The target was FliJ from Betaproteobacteria, a helical protein of the flagellar export apparatus. The binding site lay along its helices, where aromatic and aliphatic side chains were bordered by arginines and glutamines.

Target sequence: MPRSFPFQTVLDLSRLRLDEAARALAKLLANEQASSRTLGMLERYRDEYQTRLTEAARNGISPGRWRNFQAFLGQLDGAIAQQRQALDASKRQSADGQKTWLERRGRTRAFDTLSERHRSSEERAEDRREQKRSDELSMNRFHSSRP

Starting minibinder, 71 residues: MLAEEIERRLRELEELIRGTDPDDRDNDLFYSFLRFIRSVAKSTPNKDVVDFLLDAAERFAERLIRDDRRR

The two are predicted to dock like this:
């Protein structure tokens, strides 16, 4: 009978840790994507707002209101800058999560390789024992049949 | 932060501006910004960005009211 793989518990643990890293990475990537979409919405609106403000100026906006709307556009640019920083942070978090996931995948693959080598080695050892047993039975029948 | 609380702040801003100068076409730009804030609030879980935009809208409304009173 083949012997069990001596590091099976470590392999099983490495698979659990890999699954944890994969789920964590998926969440980080989803957060990064959401952050990117928010930035796109803000940037698009800023451009549309600038266009509408320019059209309003052509149609006779008062100088005081023009200054107030321009100050508001500056605040919108501030929101965009904040969201760019949030996106950059989320990208760093995703990169860190990918490093962890890759490390754990490599560890699990290494133990998977050792597990396959162990199985193959045990199968070859069992095949040799069966062939040796078969050879011994043939030799015994040959010798006992000699006069 | 609840979606109902965001809607209430938006409605208060709309009412505040409507009471200052109902015929002022410059308020159309402000109403468009409030509609945008609604859209962002529905599309993102990032409450900090929504709060930032609401705070900016509230400050802008205060400036509009000040300017309207001086006329």
């Amino acid at each position: 009978m083949p012997r069990s793989f001596p590091f099976q518990t470590v392999l099983d643990l490495s698979r659990l840790r890999l699954d944890e890293a994969a789920r964590a990475l998926a969440k980080l990537l989803a957060n990064e994507q959401a952050s990117s979409r928010t930035l796109g919405m803000l940037e698009r609106y800023r451009d549309e707002y600038q266009t509408r403000l320019t059209e309003a100026a052509r149609n006779g906006i008062s100088p005081g209101r023009w200054r107030n709307f321009q100050a508001f556009l500056g605040q919108l640019d501030g929101a965009i800058a904040q969201q760019r920083q949030a996106l950059d942070a989320s990208k760093r978090q995703s990169a860190d999560g990918q490093k962890t996931w890759l490390e754990r995948r490599g560890r699990t693959r290494a133990f998977d390789t050792l597990s396959e080598r162990h199985r193959s080695s045990e199968e070859r050892a069992e095949d040799r024992r069966e062939q040796k047993r078969s050879d011994e039975l043939s030799m015994n029948r040959f010798h006992s049949s000699r006069p | 932060m609840l979606a109902e609380e965001i809607e209430r702040r938006l409605r208060e801003l709309e009412e505040l501006i409507r009471g200052t100068d109902p015929d002022d076409r410059d308020n159309d730009l402000f109403y468009s910004f409030l509609r945008f804030i609604r859209s962002v609030a529905k599309s993102t879980p990032n409450k900090d960005v929504v709060d930032f935009l609401l705070d900016a809208a509230e400050r802008f409304a205060e400036r509009l009211i000040r300017d309207d009173r001086r006329r």

The binder used helices 2 and 3 to cover target residues including M41, Y45, F69, F72 and A79. Every structure and outcome below was computed, and none was confirmed by experiment. Each design was compared with its parent, the best design up to that point.

## Design 1: A56L

The swap A56L, in helix 3, was predicted to stabilize the complex. Alanine had rested against target Q75, whereas leucine reached target F72, plausibly a better partner for a nonpolar side chain. Polar contacts also rearranged: binder D24 and D26 lost their salt bridges to target R65, binder T20 and N27 formed hydrogen bonds to it, and binder D28 paired with target R52. This design became the parent.

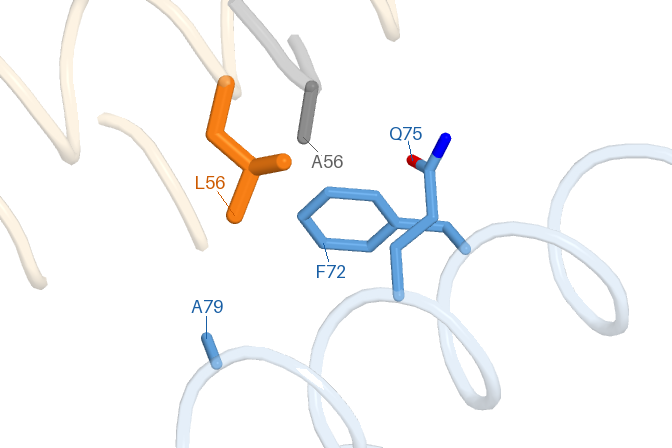
A56L beside target F72, Q75 and A79, with the old side chain gray, the new one orange and target residues blue. These views use one predicted model apiece and draw its polar contacts as dashes; only those that persist from model to model count as bonds in the text.

## Design 2: F36L

Predicted binding was stronger with F36L in helix 2. Phenylalanine had touched target M41, L42 and Y45; leucine kept M41 and Y45, and binder L29 gained a backbone hydrogen bond to target Y45. The smaller side chain may have let the helix settle more comfortably. The swap was carried forward.

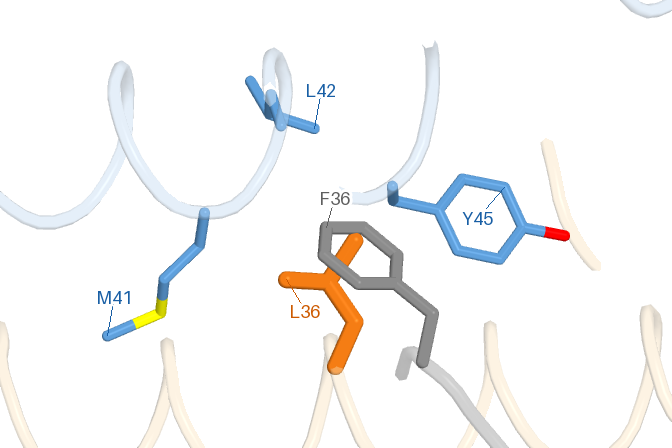
F36L beside target M41, L42 and Y45.

## Design 3: F52Y and L53V

Together, F52Y and L53V in helix 3 were predicted to impair binding greatly. Tyrosine lay against target A79 and Q82, as phenylalanine had, and position 53 only grazed target L42 before and after. These contacts did not explain the loss, and neither swap could be blamed alone. Both were dropped.

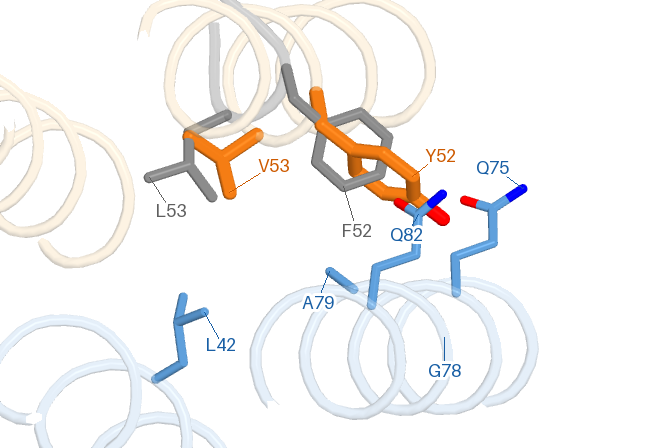
F52Y and L53V with target L42, A79 and Q82.

## Design 4: D23N

The loop swap D23N left predicted binding essentially unchanged. Neither side chain made a lasting contact with the target, so removing the charge probably mattered little to the interface. The parent was retained.

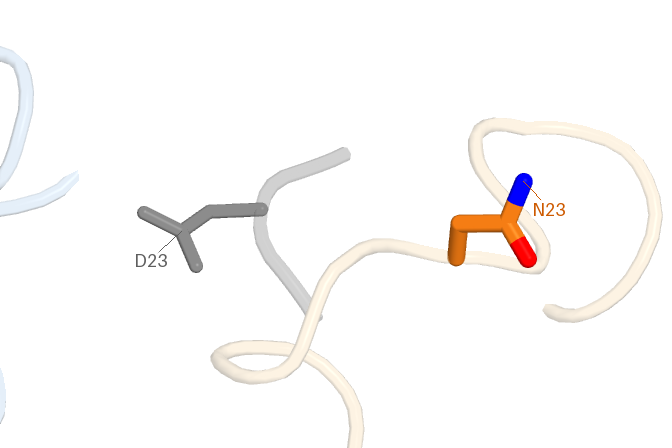
D23N, with the old binder laid onto the new pose and no target residue near enough to draw.

## Design 5: F33Y

F33Y, in helix 2, was predicted to destabilize the complex severely. Phenylalanine had nestled against target Y45 and F72, but the tyrosine variant could not be placed reliably on the target. This aromatic patch may have offered neither room nor a hydrogen bonding partner for the added hydroxyl. The binder kept F33.

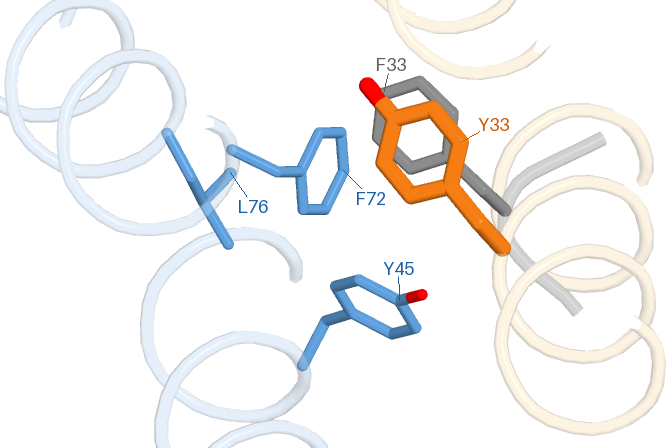
F33Y with target Y45, F72 and L76.

## Design 6: L29M and S43F

The design combining L29M and S43F, both in helix 2, was superior by the score. Methionine preserved the backbone hydrogen bond to target Y45 and the contacts with target Y49 and R52, while trading target F69 for packing against Y45 and E48. At binder position 43, a backbone hydrogen bond to target R37 gave way to a ring lying across target A34, R37 and M41. Binder L36 also regained target L42. Broader packing at both positions could account for the gain, though their shares were unknown. Both swaps entered the parent.

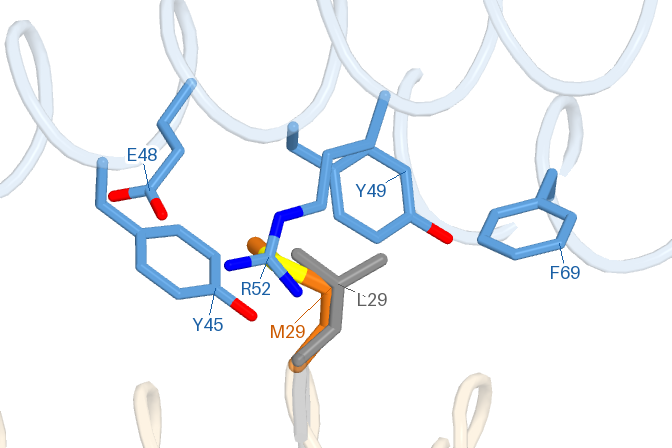
L29M among target Y45, E48, Y49, R52 and F69.

## Design 7: F52L and L53I

With F52L and L53I, predicted binding was weaker. Leucine at position 52 held target A79 but lost Q82, and isoleucine scarcely reached target L42, against which binder L53 had packed. Binder L56 also lost target F72. Looser packing along helix 3 was a possible cause, and the pair was discarded.

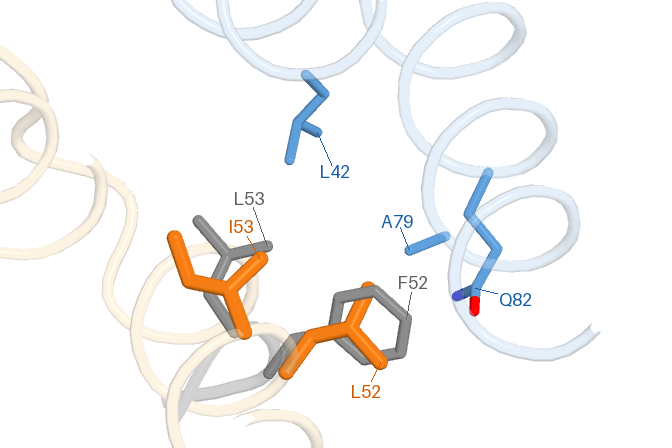
F52L and L53I with target L42, A79 and Q82.

## Design 8: V40Q

Predicted binding was sharply reduced by V40Q in helix 2. Valine had sat against target T38 and M41; with glutamine, no dependable arrangement of the complex emerged. A longer, polar side chain probably fitted poorly where a compact, nonpolar one had been. Valine stayed.

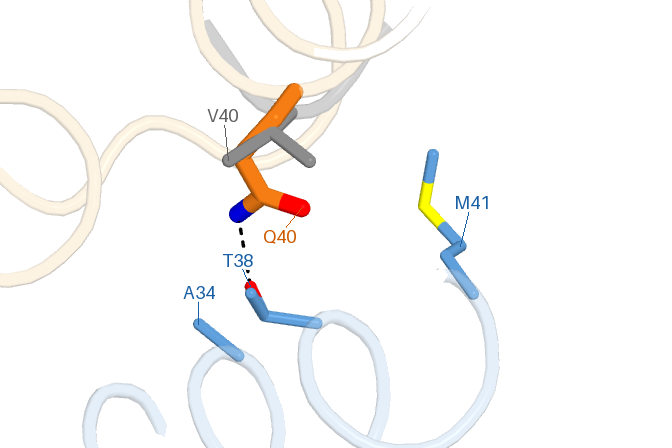
V40Q near target A34, T38 and M41.

## Design 9: L56I

L56I was about level with the parent by the score. Both isomers touched target F72 and Q75, suggesting that either branching pattern suited this spot. Binder F60 picked up target F69 without evident benefit, and leucine was kept.

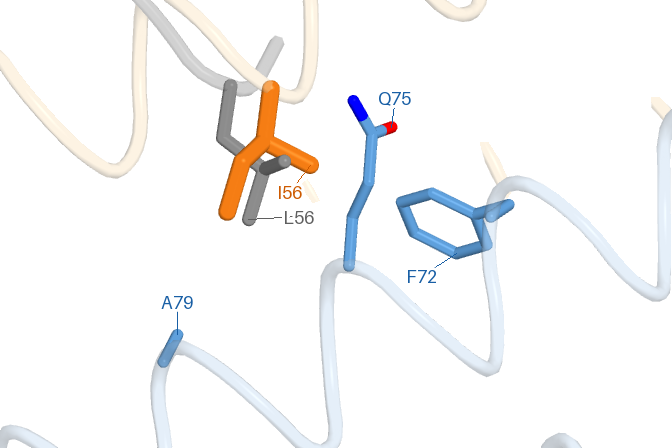
L56I beside target F72, Q75 and A79.

## Design 10: F52W

The swap F52W was predicted neither to improve nor to impair binding. Tryptophan met the same target residues as phenylalanine, A79 and Q82, so the larger ring apparently found little more to cover. The parent stood.

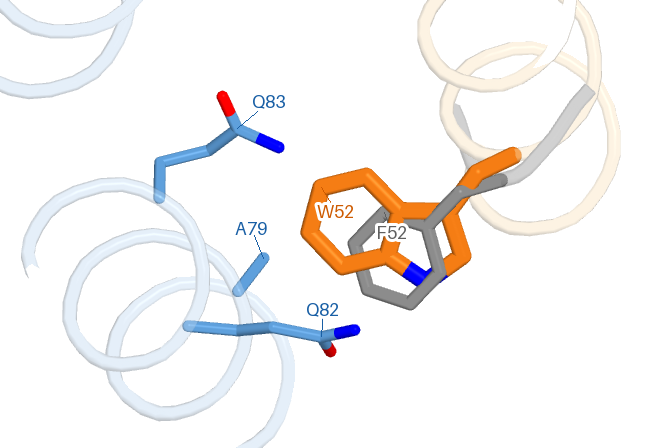
F52W with target A79, Q82 and Q83.

## Design 11: F60V

Predicted binding was about the same after F60V in helix 3. Valine kept target F72 but lost Y49, and the binder shifted. Its loop residues T44 and P45 now met target T38 and A34, respectively, while binder F43 left A34. The new contacts may have offset those lost. The swap was not adopted.

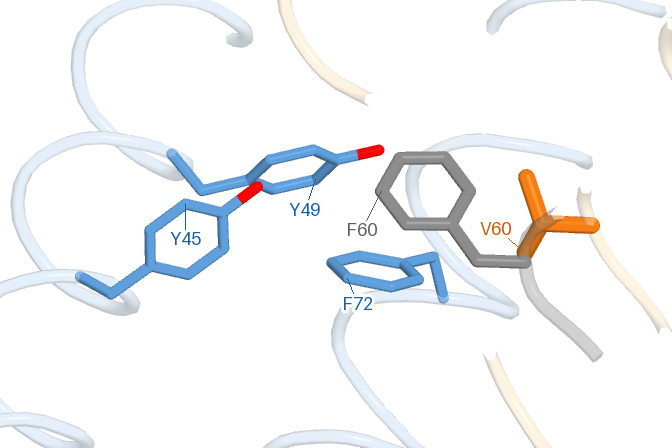
F60V with target Y45, Y49 and F72.

## Design 12: D26Y and R71D

Pairing D26Y in helix 2 with R71D at the C terminus made no appreciable difference to predicted binding. Binder D26 had formed a salt bridge with target R65 and touched F69; tyrosine instead packed against target A56, I61, R65 and F69. At binder position 71, a like charge near target R65 became a salt bridge to it. One ion pair thus replaced another, and the extra packing brought no clear net gain. Neither swap was kept.

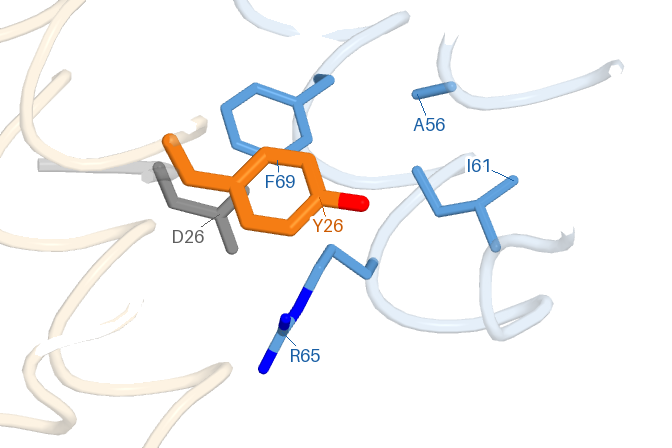
D26Y among target A56, I61, R65 and F69.

## Design 13: M29E and F33L

The design carrying M29E and F33L was far inferior by the score. The original side chains had together covered target Y45, E48, Y49, R52 and F72, whereas the variant's placement was too uncertain to assign contacts. Burying a carboxylate near target E48, removing an aromatic ring, or both could have been responsible. The parent remained.

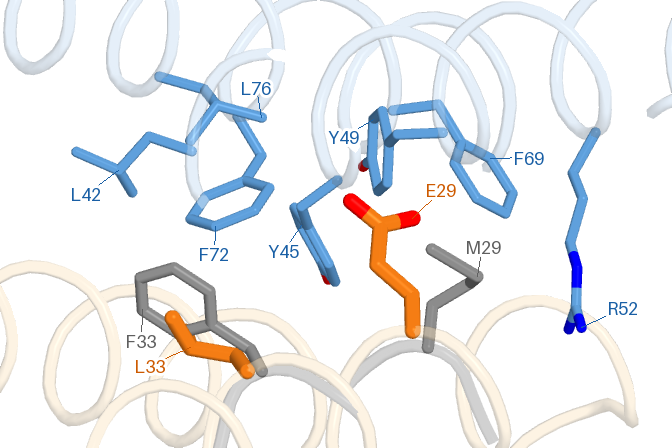
M29E and F33L, laid onto the parent's pose, with target Y45, Y49, R52 and F72.

## Design 14: F43W

F43W was predicted to impair binding. Tryptophan retained target A34 and R37 but lost the contact that phenylalanine had made with target M41. The bulkier ring perhaps could not lie as closely along the target helix, and it was not carried forward.

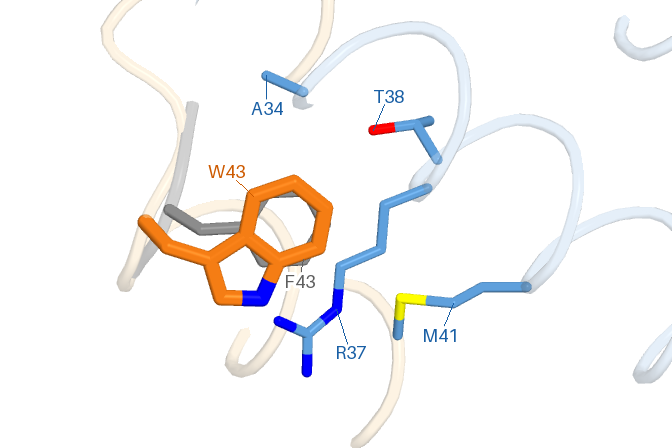
F43W beside target A34, R37, T38 and M41.

## Design 15: D67N

With D67N in helix 3, the predicted stability of the complex hardly changed. Aspartate had formed a hydrogen bond to target N68, while asparagine leaned on target R65. That hydrogen bond therefore seemed replaceable. The parent was retained.

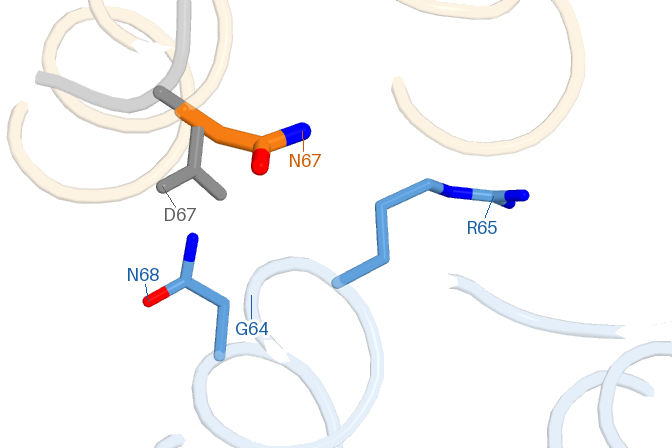
D67N near target G64, R65 and N68.

## Design 16: V49M and F52L

V49M and F52L, both in helix 3, were together predicted to improve binding. Valine had only brushed target T38 and Q83, whereas the longer methionine packed against target Q82 and Q83. As in design 7, leucine at position 52 kept target A79 and gave up Q82, and binder L56 lost target F72. Methionine may have covered surface that the ring vacated, although neither swap was tested alone. This design became the parent.

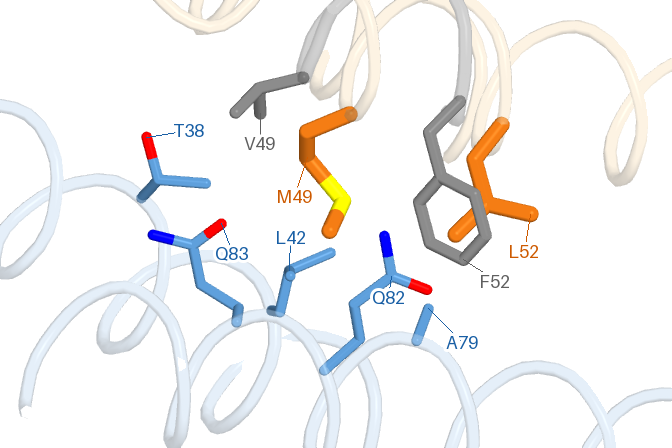
V49M and F52L with target T38, L42, A79, Q82 and Q83.

## Design 17: L56I

On the new parent, L56I left predicted binding practically unchanged. Leucine had touched only target Q75, and isoleucine added F72. Binder M49 gained target A79 while binder F60 lost target Y49, changes that may have balanced out. Leucine stayed.

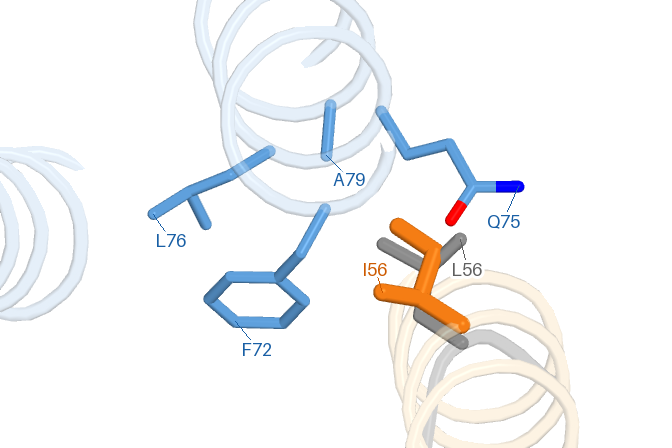
L56I beside target F72, Q75, L76 and A79.

## What the predictions favored

Design 16 was the best overall, carrying L29M, F36L, S43F, V49M, F52L and A56L. Its predicted binding was far stronger than that of the starting design, and its interface was modelled with confidence.

Final sequence: MLAEEIERRLRELEELIRGTDPDDRDNDMFYSFLRLIRSVAKFTPNKDMVDLLLDLAERFAERLIRDDRRR

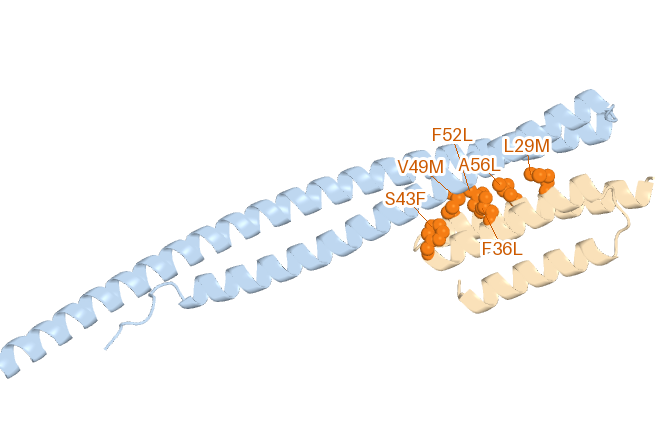
The final complex, with the target pale blue, the binder pale orange and side chains that differ from the start as orange spheres.

The predictions favored a largely nonpolar face spread over two binder helices. On helix 2, this meant a flexible methionine at position 29 among target Y45, Y49 and R52, and phenylalanine at 33 against target Y45 and F72. Around target M41, it meant leucine at 36, a compact valine at 40 and phenylalanine at 43.

On helix 3, the favored pattern was a long methionine at 49 reaching target Q82 and Q83, paired with leucine at 52 on target A79. Leucine remained at 53 against target L42, and position 56 preferred leucine to alanine, with isoleucine serving about equally. The evidence for the swaps at 29 and 43, and at 49 and 52, applied to them as pairs. Position 60 tolerated a smaller nonpolar residue, and reworking the polar contacts around target R65 and N68 offered no clear gain.

The predictions argued against adding polar groups at binder positions 33 and 40 and against enlarging 43 to tryptophan. They also disfavored M29E combined with F33L, and both pairs that put a β-branched residue at 53. Nonpolar side chains sized to their patch of the target were favored over bulk alone.